# Editing a nanobody against ferric siderophore reductase

The target is a ferric siderophore reductase C-terminal domain-containing protein from Lysinibacillus.

Target sequence: MNLEPYGVEKQPSPQGIPLHDLLNKDTLLPIIKQYANHLDTSSLAIAGSLFIKRYAVLVAASNLDYYGLQKERVDWWSTARLDVMSFTLQIEENPTSLFEDCWKTRIFAGHLTPMINVITKECKISSKILWENIAVRLHATLRKNEKSFALNELNENFNGLTCSETNWLGIEQNPFQTFLQRKEKWSEVPVRKTCCRYYQVNKKEEIPYCGNCPLR

Starting nanobody, numbered sequentially along the chain: EVQLVESGGGLVQPGGSLRLSCAASGFYFDDFAMSWVRQAPGKGLEWIGVIKQLGSTYYNPSLKSLVTISRDNSKNTLYLQMNSLRAEDTATYYCARSSIGTSVRGLEGLDIWGQGTTVTVSS

Folding the sequences together gives this model.
Amino acid sequence: MNLEPYGVEKQPSPQGIPLHDLLNKDTLLPIIKQYANHLDTSSLAIAGSLFIKRYAVLVAASNLDYYGLQKERVDWWSTARLDVMSFTLQIEENPTSLFEDCWKTRIFAGHLTPMINVITKECKISSKILWENIAVRLHATLRKNEKSFALNELNENFNGLTCSETNWLGIEQNPFQTFLQRKEKWSEVPVRKTCCRYYQVNKKEEIPYCGNCPLR
Amino acid sequence: EVQLVESGGGLVQPGGSLRLSCAASGFYFDDFAMSWVRQAPGKGLEWIGVIKQLGSTYYNPSLKSLVTISRDNSKNTLYLQMNSLRAEDTATYYCARSSIGTSVRGLEGLDIWGQGTTVTVSS
């Protein structure tokens, strides 16, 4: 199990905040404010956007690779903790439980969707920007793996993320039908529809654009 | 595979300018602060500066007037612009990835390094 590229680290005694606690605004908002300080921004909208963009690597990219592409079943997710200081997930070194259910339901309806609702409200940022931040990381994960898996396996996961069924998401409309784009080749990087730093980019000229920025 | 590849080094005359590039691959470049470091022949590592995710820059005070660090996240590329170069700026120049959650100043927390590109300032 090689999750270190996603910032998911095995520890003998995992430290940090249990992921369920991040769904509470009184826990999450101070973390986002601390991240704003690390980013040298006073904007909670920018910090919330970039928090989700990084967090999507830890959660969406890692779970897509491990459970979606590799078809693994060891449940490292249920006891994971966020180490705020390193911005990594800390997981048990030898998890013993198997994951039997839909992984998408656990990380989206059970986690990312409620978290996005908190961030949208508390940081006053469009949920569209947050969902597209996740979509970019999912696409990057599929692209990273294009030589490791058959095309039909990549397409199966893409189709499962863009399907019209939304019970696993916990919302009525699947945003990935809009934001998770596929080019003719996986190596082609889509230009996103929203800017992950929309508020700041419109006000400053020298700010670096993100890798998928529509304003570049 | 996580990689940083520097380019743009070479021979330059005193008083000249040079722009180094660092191409990043295999990781989520725009999540990280990025640093430049140099090592003159026979000397230790000298931290040049860092550019944070949103473009804030911090420099070694002794080099601040010489250098400008920039990034283009759409190309996964880090840049070092050097001006008014002197013989003492002859060194191997490295780009390095800074840890997200620690101090992004100095040599501490640099976890991925490039192979370096050599700059020679000579008449």

All structures and binding changes here are computed predictions, not experimental observations.

## Mutant 1: D31S and Q53M

Q: If we introduce D31S and Q53M into the starting design, our first reference, should we expect improvement?

A: No, expect a large decline. In the reference, CDR1's Asp31 lies against target Arg54 and forms a salt bridge with target Arg137, while CDR2's Gln53 touches target Leu39. The mutant cannot be placed reliably, so its contacts are unknown. Removing a negative charge beside arginines is a plausible cost, though Q53M may also contribute.

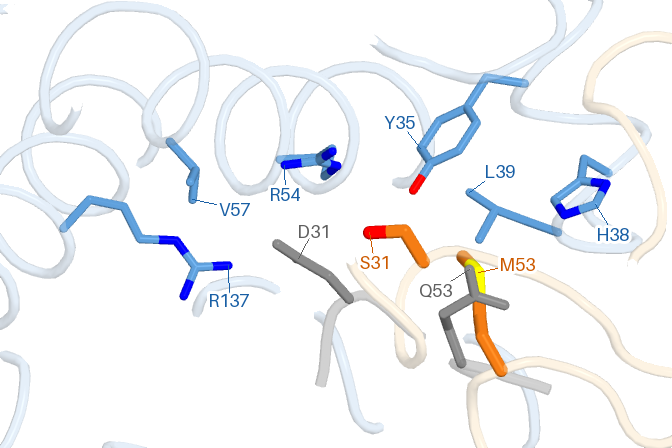
Q53M and D31S near target Leu39, Arg54 and Arg137, with old side chains gray, new ones orange and target residues blue. These views use one predicted model apiece and draw its polar contacts as dashes; the text follows the consensus of the predictions, so the two can differ.

## Mutant 2: K52S, L54W and G101T

Q: Could K52S, L54W and G101T cost the binder some of its grip?

A: Yes, the predicted grip loosens sharply, and no dependable pose emerges. Binder Lys52 normally pairs with target Asp40 and hydrogen-bonds to the backbone of target His38, a reach that serine probably lacks. Binder Leu54 nestles among target Leu39, Thr41, Leu50 and Arg197, where tryptophan may not fit. Binder Gly101 has little contact to lose, but the effects cannot be separated.

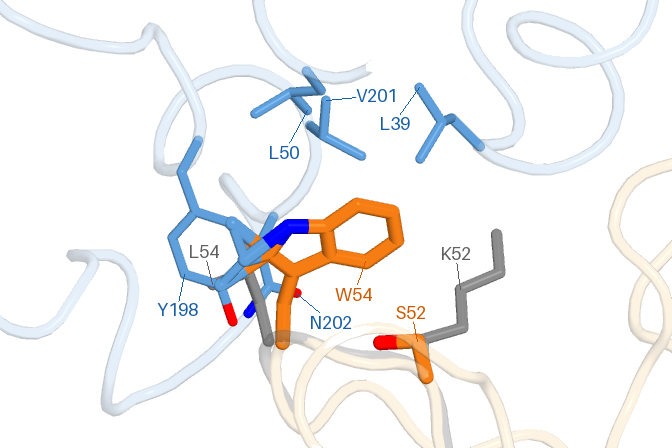
L54W and K52S near target Leu39, Leu50 and Tyr198, with the old binder overlaid on the new pose.

## Mutant 3: L54V and Y58F

Q: Quick sanity check on L54V with Y58F: gain, loss, or wash?

A: A large predicted loss, with the binder's position left uncertain. Both edits look conservative, yet valine shortens the side chain reaching toward target Leu39 and Leu50, and phenylalanine lacks the hydroxyl that lets binder Tyr58 hydrogen-bond to target Asp40. Either could be responsible.

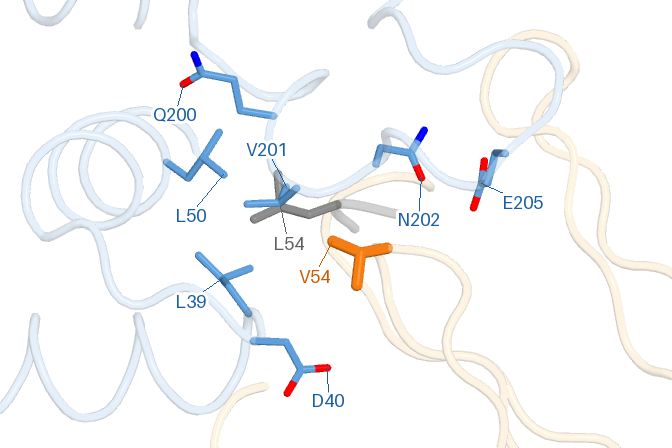
L54V near target Leu39, Asp40 and Leu50.

## Mutant 4: D31Y and L54W

Q: Should we expect D31Y and L54W to improve the binder?

A: No, expect a steep decline, so the starting design remains the reference. Tyrosine cannot reproduce the salt bridge from binder Asp31 to target Arg137, and tryptophan again brings a broad, rigid ring to the leucine's site. Without a trustworthy model of the complex, lost charge and crowding are only possible explanations.

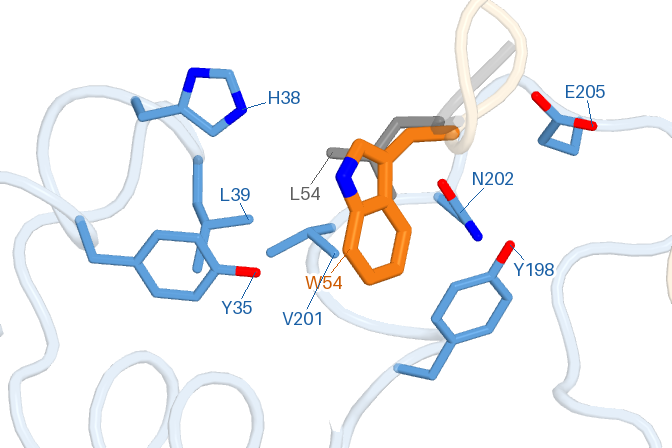
L54W near target His38, Leu39 and Tyr198, with the old binder overlaid on the new pose.

## Mutant 5: D30E and G101F

Q: Could D30E and G101F weaken the binder's hold?

A: No, the predicted hold tightens, and this mutant becomes the reference. In CDR3, Gly101 only grazes target His38 and Met85, whereas Phe101 settles against target Gln34, Tyr35, Val84, Met85 and Phe87, a largely hydrophobic patch suited to an aromatic ring. In CDR1, the longer Glu30 keeps aspartate's salt bridge to target Lys53 and also reaches target Arg137. Both edits plausibly help.

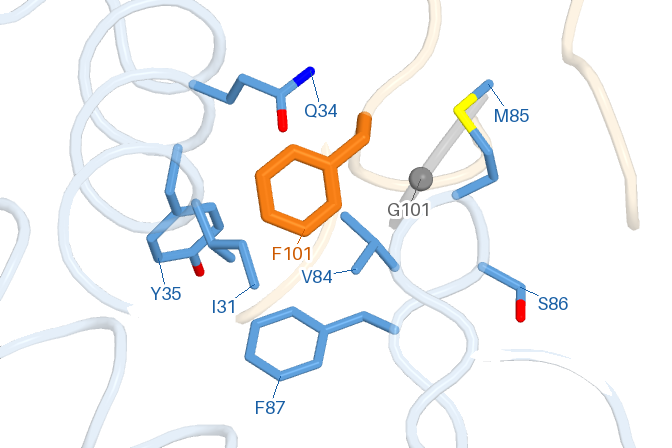
G101F near target Gln34, Tyr35, Val84, Met85 and Phe87.

## Mutant 6: E30Y, I100Y and F101M

Q: Are E30Y, I100Y and F101M together a gain, a loss, or a wash?

A: A predicted loss. Binder Tyr100 and Met101 keep their predecessors' packing partners and add backbone hydrogen bonds to target His38 and Met85, respectively. Binder Tyr30, however, trades salt bridges with target Lys53 and Arg137 for a hydrogen bond to that arginine, and neighbouring Asp31 lets go of target Arg54. The lost charge pairing probably outweighs anything gained in CDR3.

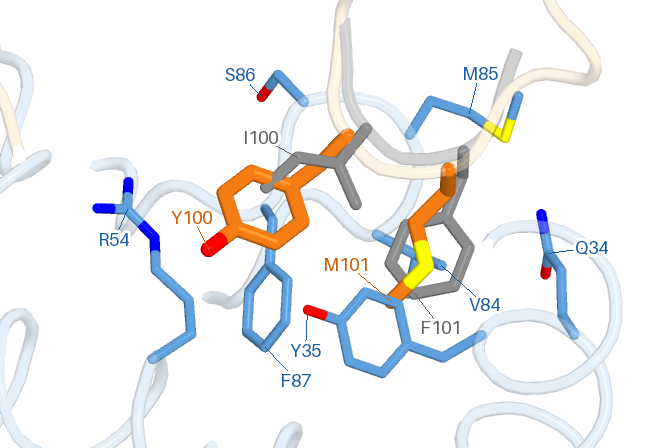
F101M and I100Y near target Tyr35, Arg54, Met85 and Phe87.

## Mutant 7: E30F, S99T and T102E

Q: If we make E30F, S99T and T102E, should we expect a better binder?

A: No, expect a decline. Binder Phe30 rests on target Lys53 and Tyr198 but forms no salt bridges. Binder Thr99 meets target Ser86, and binder Glu102 hydrogen-bonds to target Gln34 while touching Met85. Meanwhile, binder Asp31 loses its bridge to target Arg54, and binder Ile100 leaves target Arg54 and Phe87. As with tyrosine, a neutral ring at position 30 seems a poor substitute for an acid.

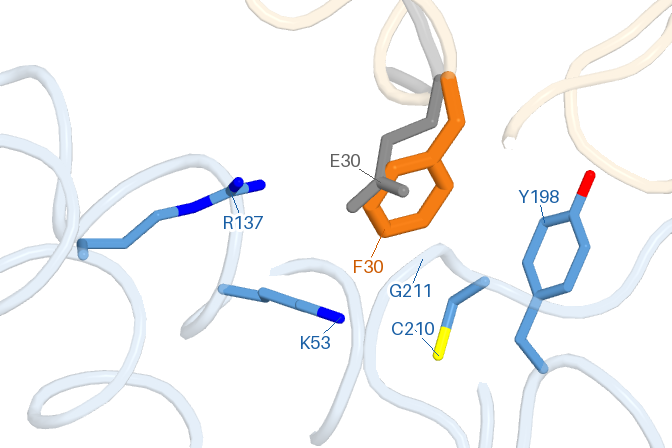
E30F near target Lys53, Arg137 and Tyr198.

## Mutant 8: F32W, L54W and Y58N

Q: Might F32W, L54W and Y58N cost the binder some grip?

A: Yes, the predicted grip loosens greatly, and the mutant has no convincing placement. In the reference, binder Phe32 leans on target Arg54, binder Leu54 on target Leu39 and Leu50, and binder Tyr58 hydrogen-bonds to target Asp40. The tryptophans may be too bulky, and asparagine may be too short to reach the aspartate.

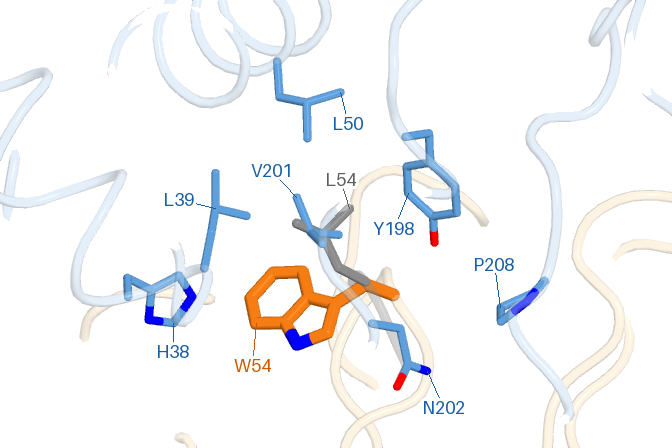
L54W near target Leu39, Leu50 and Tyr198.

## Mutant 9: I100P and R105E

Q: A quick check on I100P with R105E: gain, loss, or wash?

A: A predicted wash, so the reference stays. Binder Ile100 touches target Tyr35, Arg54 and Phe87, while the compact proline touches target Ser86 and Phe87. Binder Phe101 now also reaches target Ile31, so gains and losses may cancel. Binder position 105 makes no lasting contact with either charge.

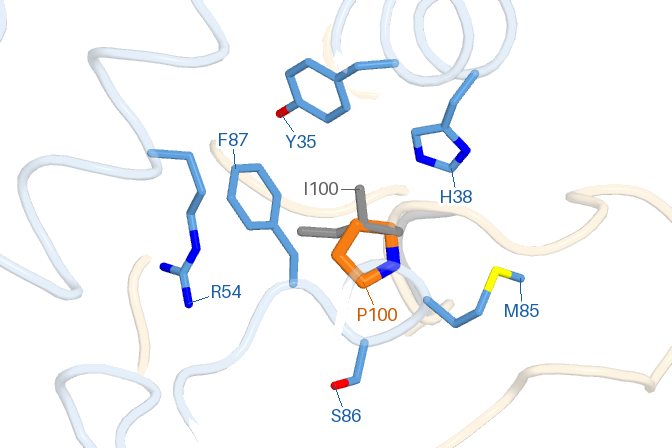
I100P near target Tyr35, Arg54, Ser86 and Phe87.

## Mutant 10: S99I and I100P

Q: If we introduce S99I and I100P, should we expect improvement?

A: Yes, improvement is expected, and both edits enter the reference. Binder Pro100 retains contact with target Phe87, while binder Ile99 only skims target His38, as serine does, and Met85. Elsewhere, binder Glu30 gains target Cys210 and binder Phe101 gains target Ile31. Proline may stiffen the loop usefully, but it brings no net gain alongside R105E, and these small contact changes do not fully explain the difference.

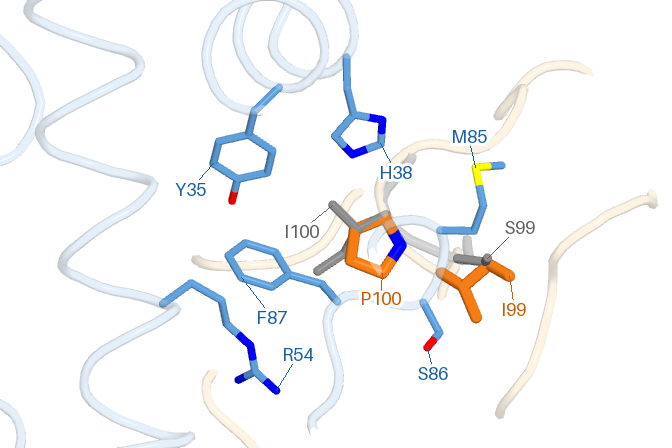
I100P and S99I near target His38, Met85 and Phe87.

## Mutant 11: S103L, V104S and R105L

Q: Could S103L, V104S and R105L loosen the binder's grip?

A: No, the modelled grip tightens, and all three edits carry forward. Binder Ser103 has no stable partner, but Leu103 lies against target Asn37 and His38. This added packing is the likeliest contributor, since binder Ser104 and Leu105 make no persistent contact. Binder Leu54 also gains target Ile46, and binder Ile99 closes on target Met85. Binder Lys52 loses its salt bridge to target Asp40, suggesting that this pairing is dispensable.

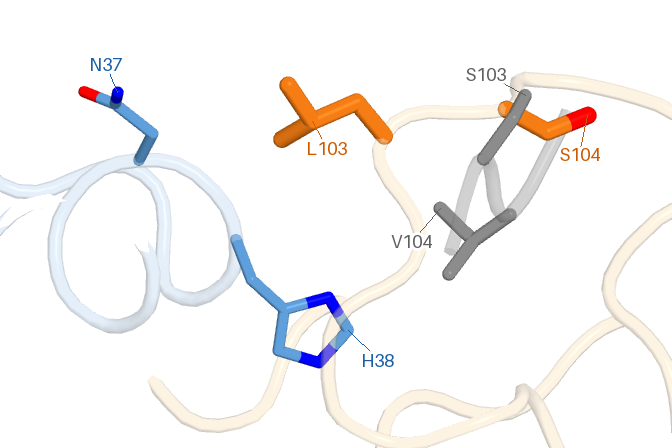
S103L and V104S near target Asn37 and His38.

## Mutant 12: Y28N and Y58R

Q: Do Y28N and Y58R add up to a gain, a loss, or a wash?

A: A large predicted loss. Binder Tyr28 covers target Val57, Arg137 and Ala140, whereas the small, polar asparagine merely brushes the first two. Binder Arg58 forms a salt bridge with target Asp40 in place of tyrosine's hydrogen bond and packing. The new charge pair apparently cannot make up for losing one or both rings.

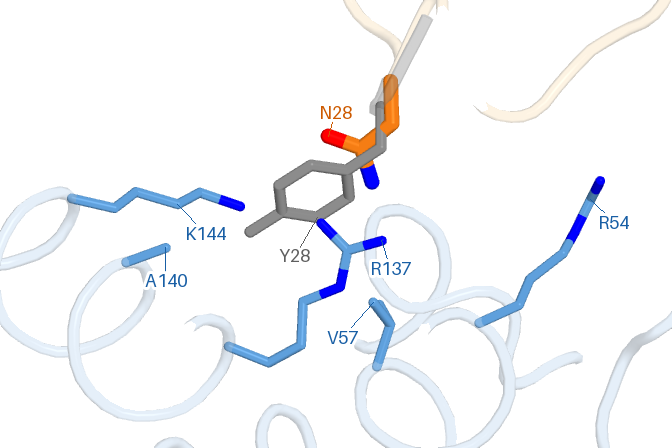
Y28N near target Val57, Arg137 and Ala140.

## Mutant 13: K52E and F101G

Q: Should we expect K52E and F101G to strengthen binding?

A: No, expect a severe decline, with no reliable binding geometry. Glycine removes the binder ring that now contacts target Ile31, Gln34, Tyr35, Phe51, Val84, Met85 and Phe87. Glutamate cannot donate binder Lys52's hydrogen bond to the target His38 backbone, and it may be repelled by target Asp40.

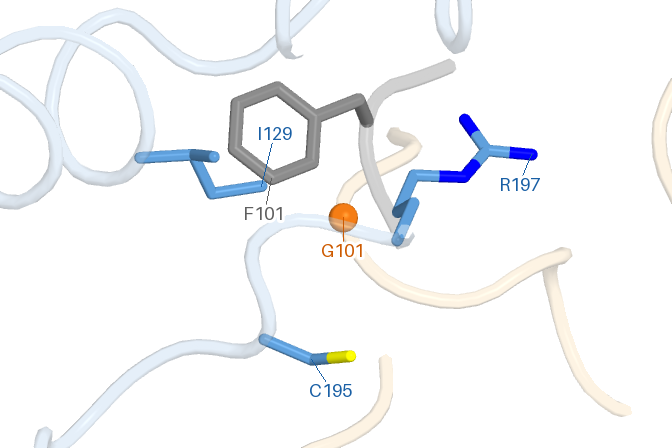
F101G with target Ile129, Cys195 and Arg197, the old binder overlaid on the new pose.

## Mutant 14: L54W and P100L

Q: Could L54W and P100L cost the binder some of its hold?

A: Yes, the predicted hold weakens greatly, and the pose is unresolved. In the reference, binder Leu54 fits among target Thr41, Ile46, Leu50 and Arg197, and binder Pro100 sits against target Ser86 and Phe87. Replacing proline may relax the loop. Every mutant containing L54W fares badly, which casts suspicion on tryptophan, although it never appears alone.

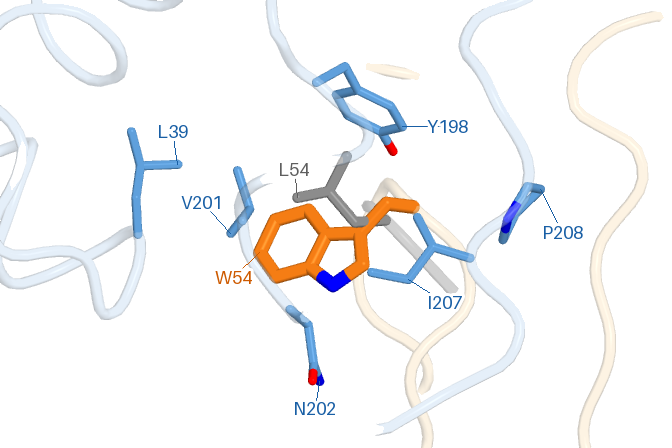
L54W near target Leu39, Tyr198 and Val201, with the old binder overlaid on the new pose.

## Mutant 15: A33L and F101Y

Q: Quick check on A33L with F101Y: gain, loss, or wash?

A: A large predicted loss. Binder Leu33 presses on target His38, which alanine scarcely reaches. Binder Tyr101 also meets that histidine, but loses target Ile31, Tyr35 and Phe51, along with the backbone hydrogen bond to target Met85. The hydroxyl may be unwelcome in this hydrophobic patch, or the added leucine may push the binder out of position.

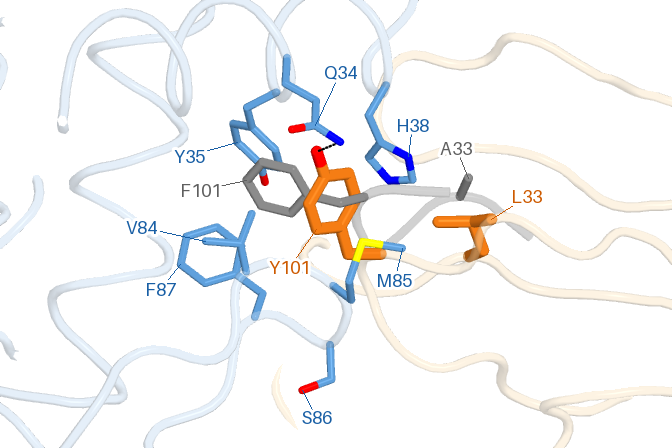
F101Y and A33L near target Tyr35, His38, Met85 and Phe87.

## Mutant 16: F101G and L103S

Q: If we introduce F101G and L103S, should we expect the binder to improve?

A: No, expect a large decline, leaving the reference unchanged. Both edits restore starting residues. Binder Gly101 keeps the backbone hydrogen bond to target Met85 but none of the ring's packing, and binder Ser103 loses target Asn37 and His38. This suggests that CDR3 depends on hydrophobic side chains, though their separate shares are unknown.

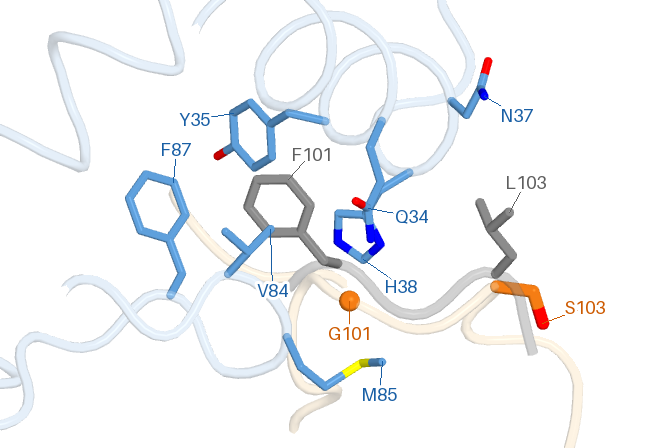
F101G and L103S near target Tyr35, Asn37, His38 and Met85.

## The design with D30E, S99I, I100P, G101F, S103L, V104S and R105L

Mutant 11 is the best design overall, combining its own edits with those of mutants 5 and 10. It is predicted to bind far better than the start, and its interface is modelled with confidence.

Final sequence: EVQLVESGGGLVQPGGSLRLSCAASGFYFEDFAMSWVRQAPGKGLEWIGVIKQLGSTYYNPSLKSLVTISRDNSKNTLYLQMNSLRAEDTATYYCARSIPFTLSLGLEGLDIWGQGTTVTVSS

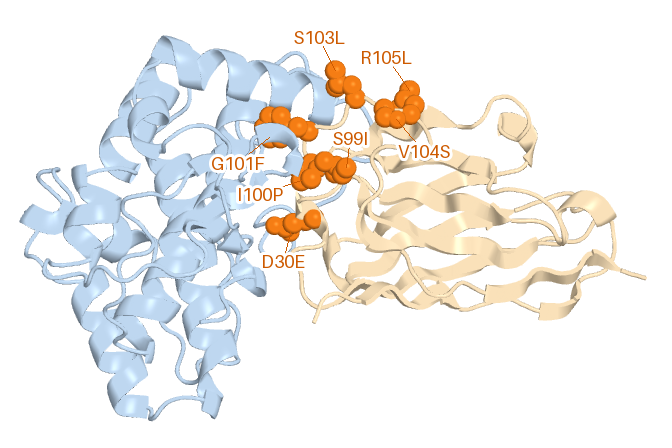
The whole final complex, with the target pale blue, the binder pale orange and side chains that differ from the start as orange spheres.

## What the predictions favor for this target

In CDR3, the predictions favor phenylalanine at 101, set into the hydrophobic patch around target Tyr35, Met85 and Phe87. Ile99, Pro100 and Leu103 supply nonpolar packing around it, with the leucine against target Asn37 and His38.

In CDR1, they favor the acids Glu30 and Asp31 facing target Lys53, Arg54 and Arg137, flanked by the binder's aromatic Tyr28 and Phe32. In CDR2, they favor the starting residues: Lys52 to hydrogen-bond to the target His38 backbone, medium-sized Leu54 against target Ile46 and Leu50, and Tyr58 to hydrogen-bond to target Asp40.

They disfavor neutralizing binder position 30 or 31, resizing Leu54, replacing Tyr28, Lys52 or Tyr58, and exchanging Phe101 for glycine or tyrosine. Because every mutant combines edits, these preferences are inferences about each position.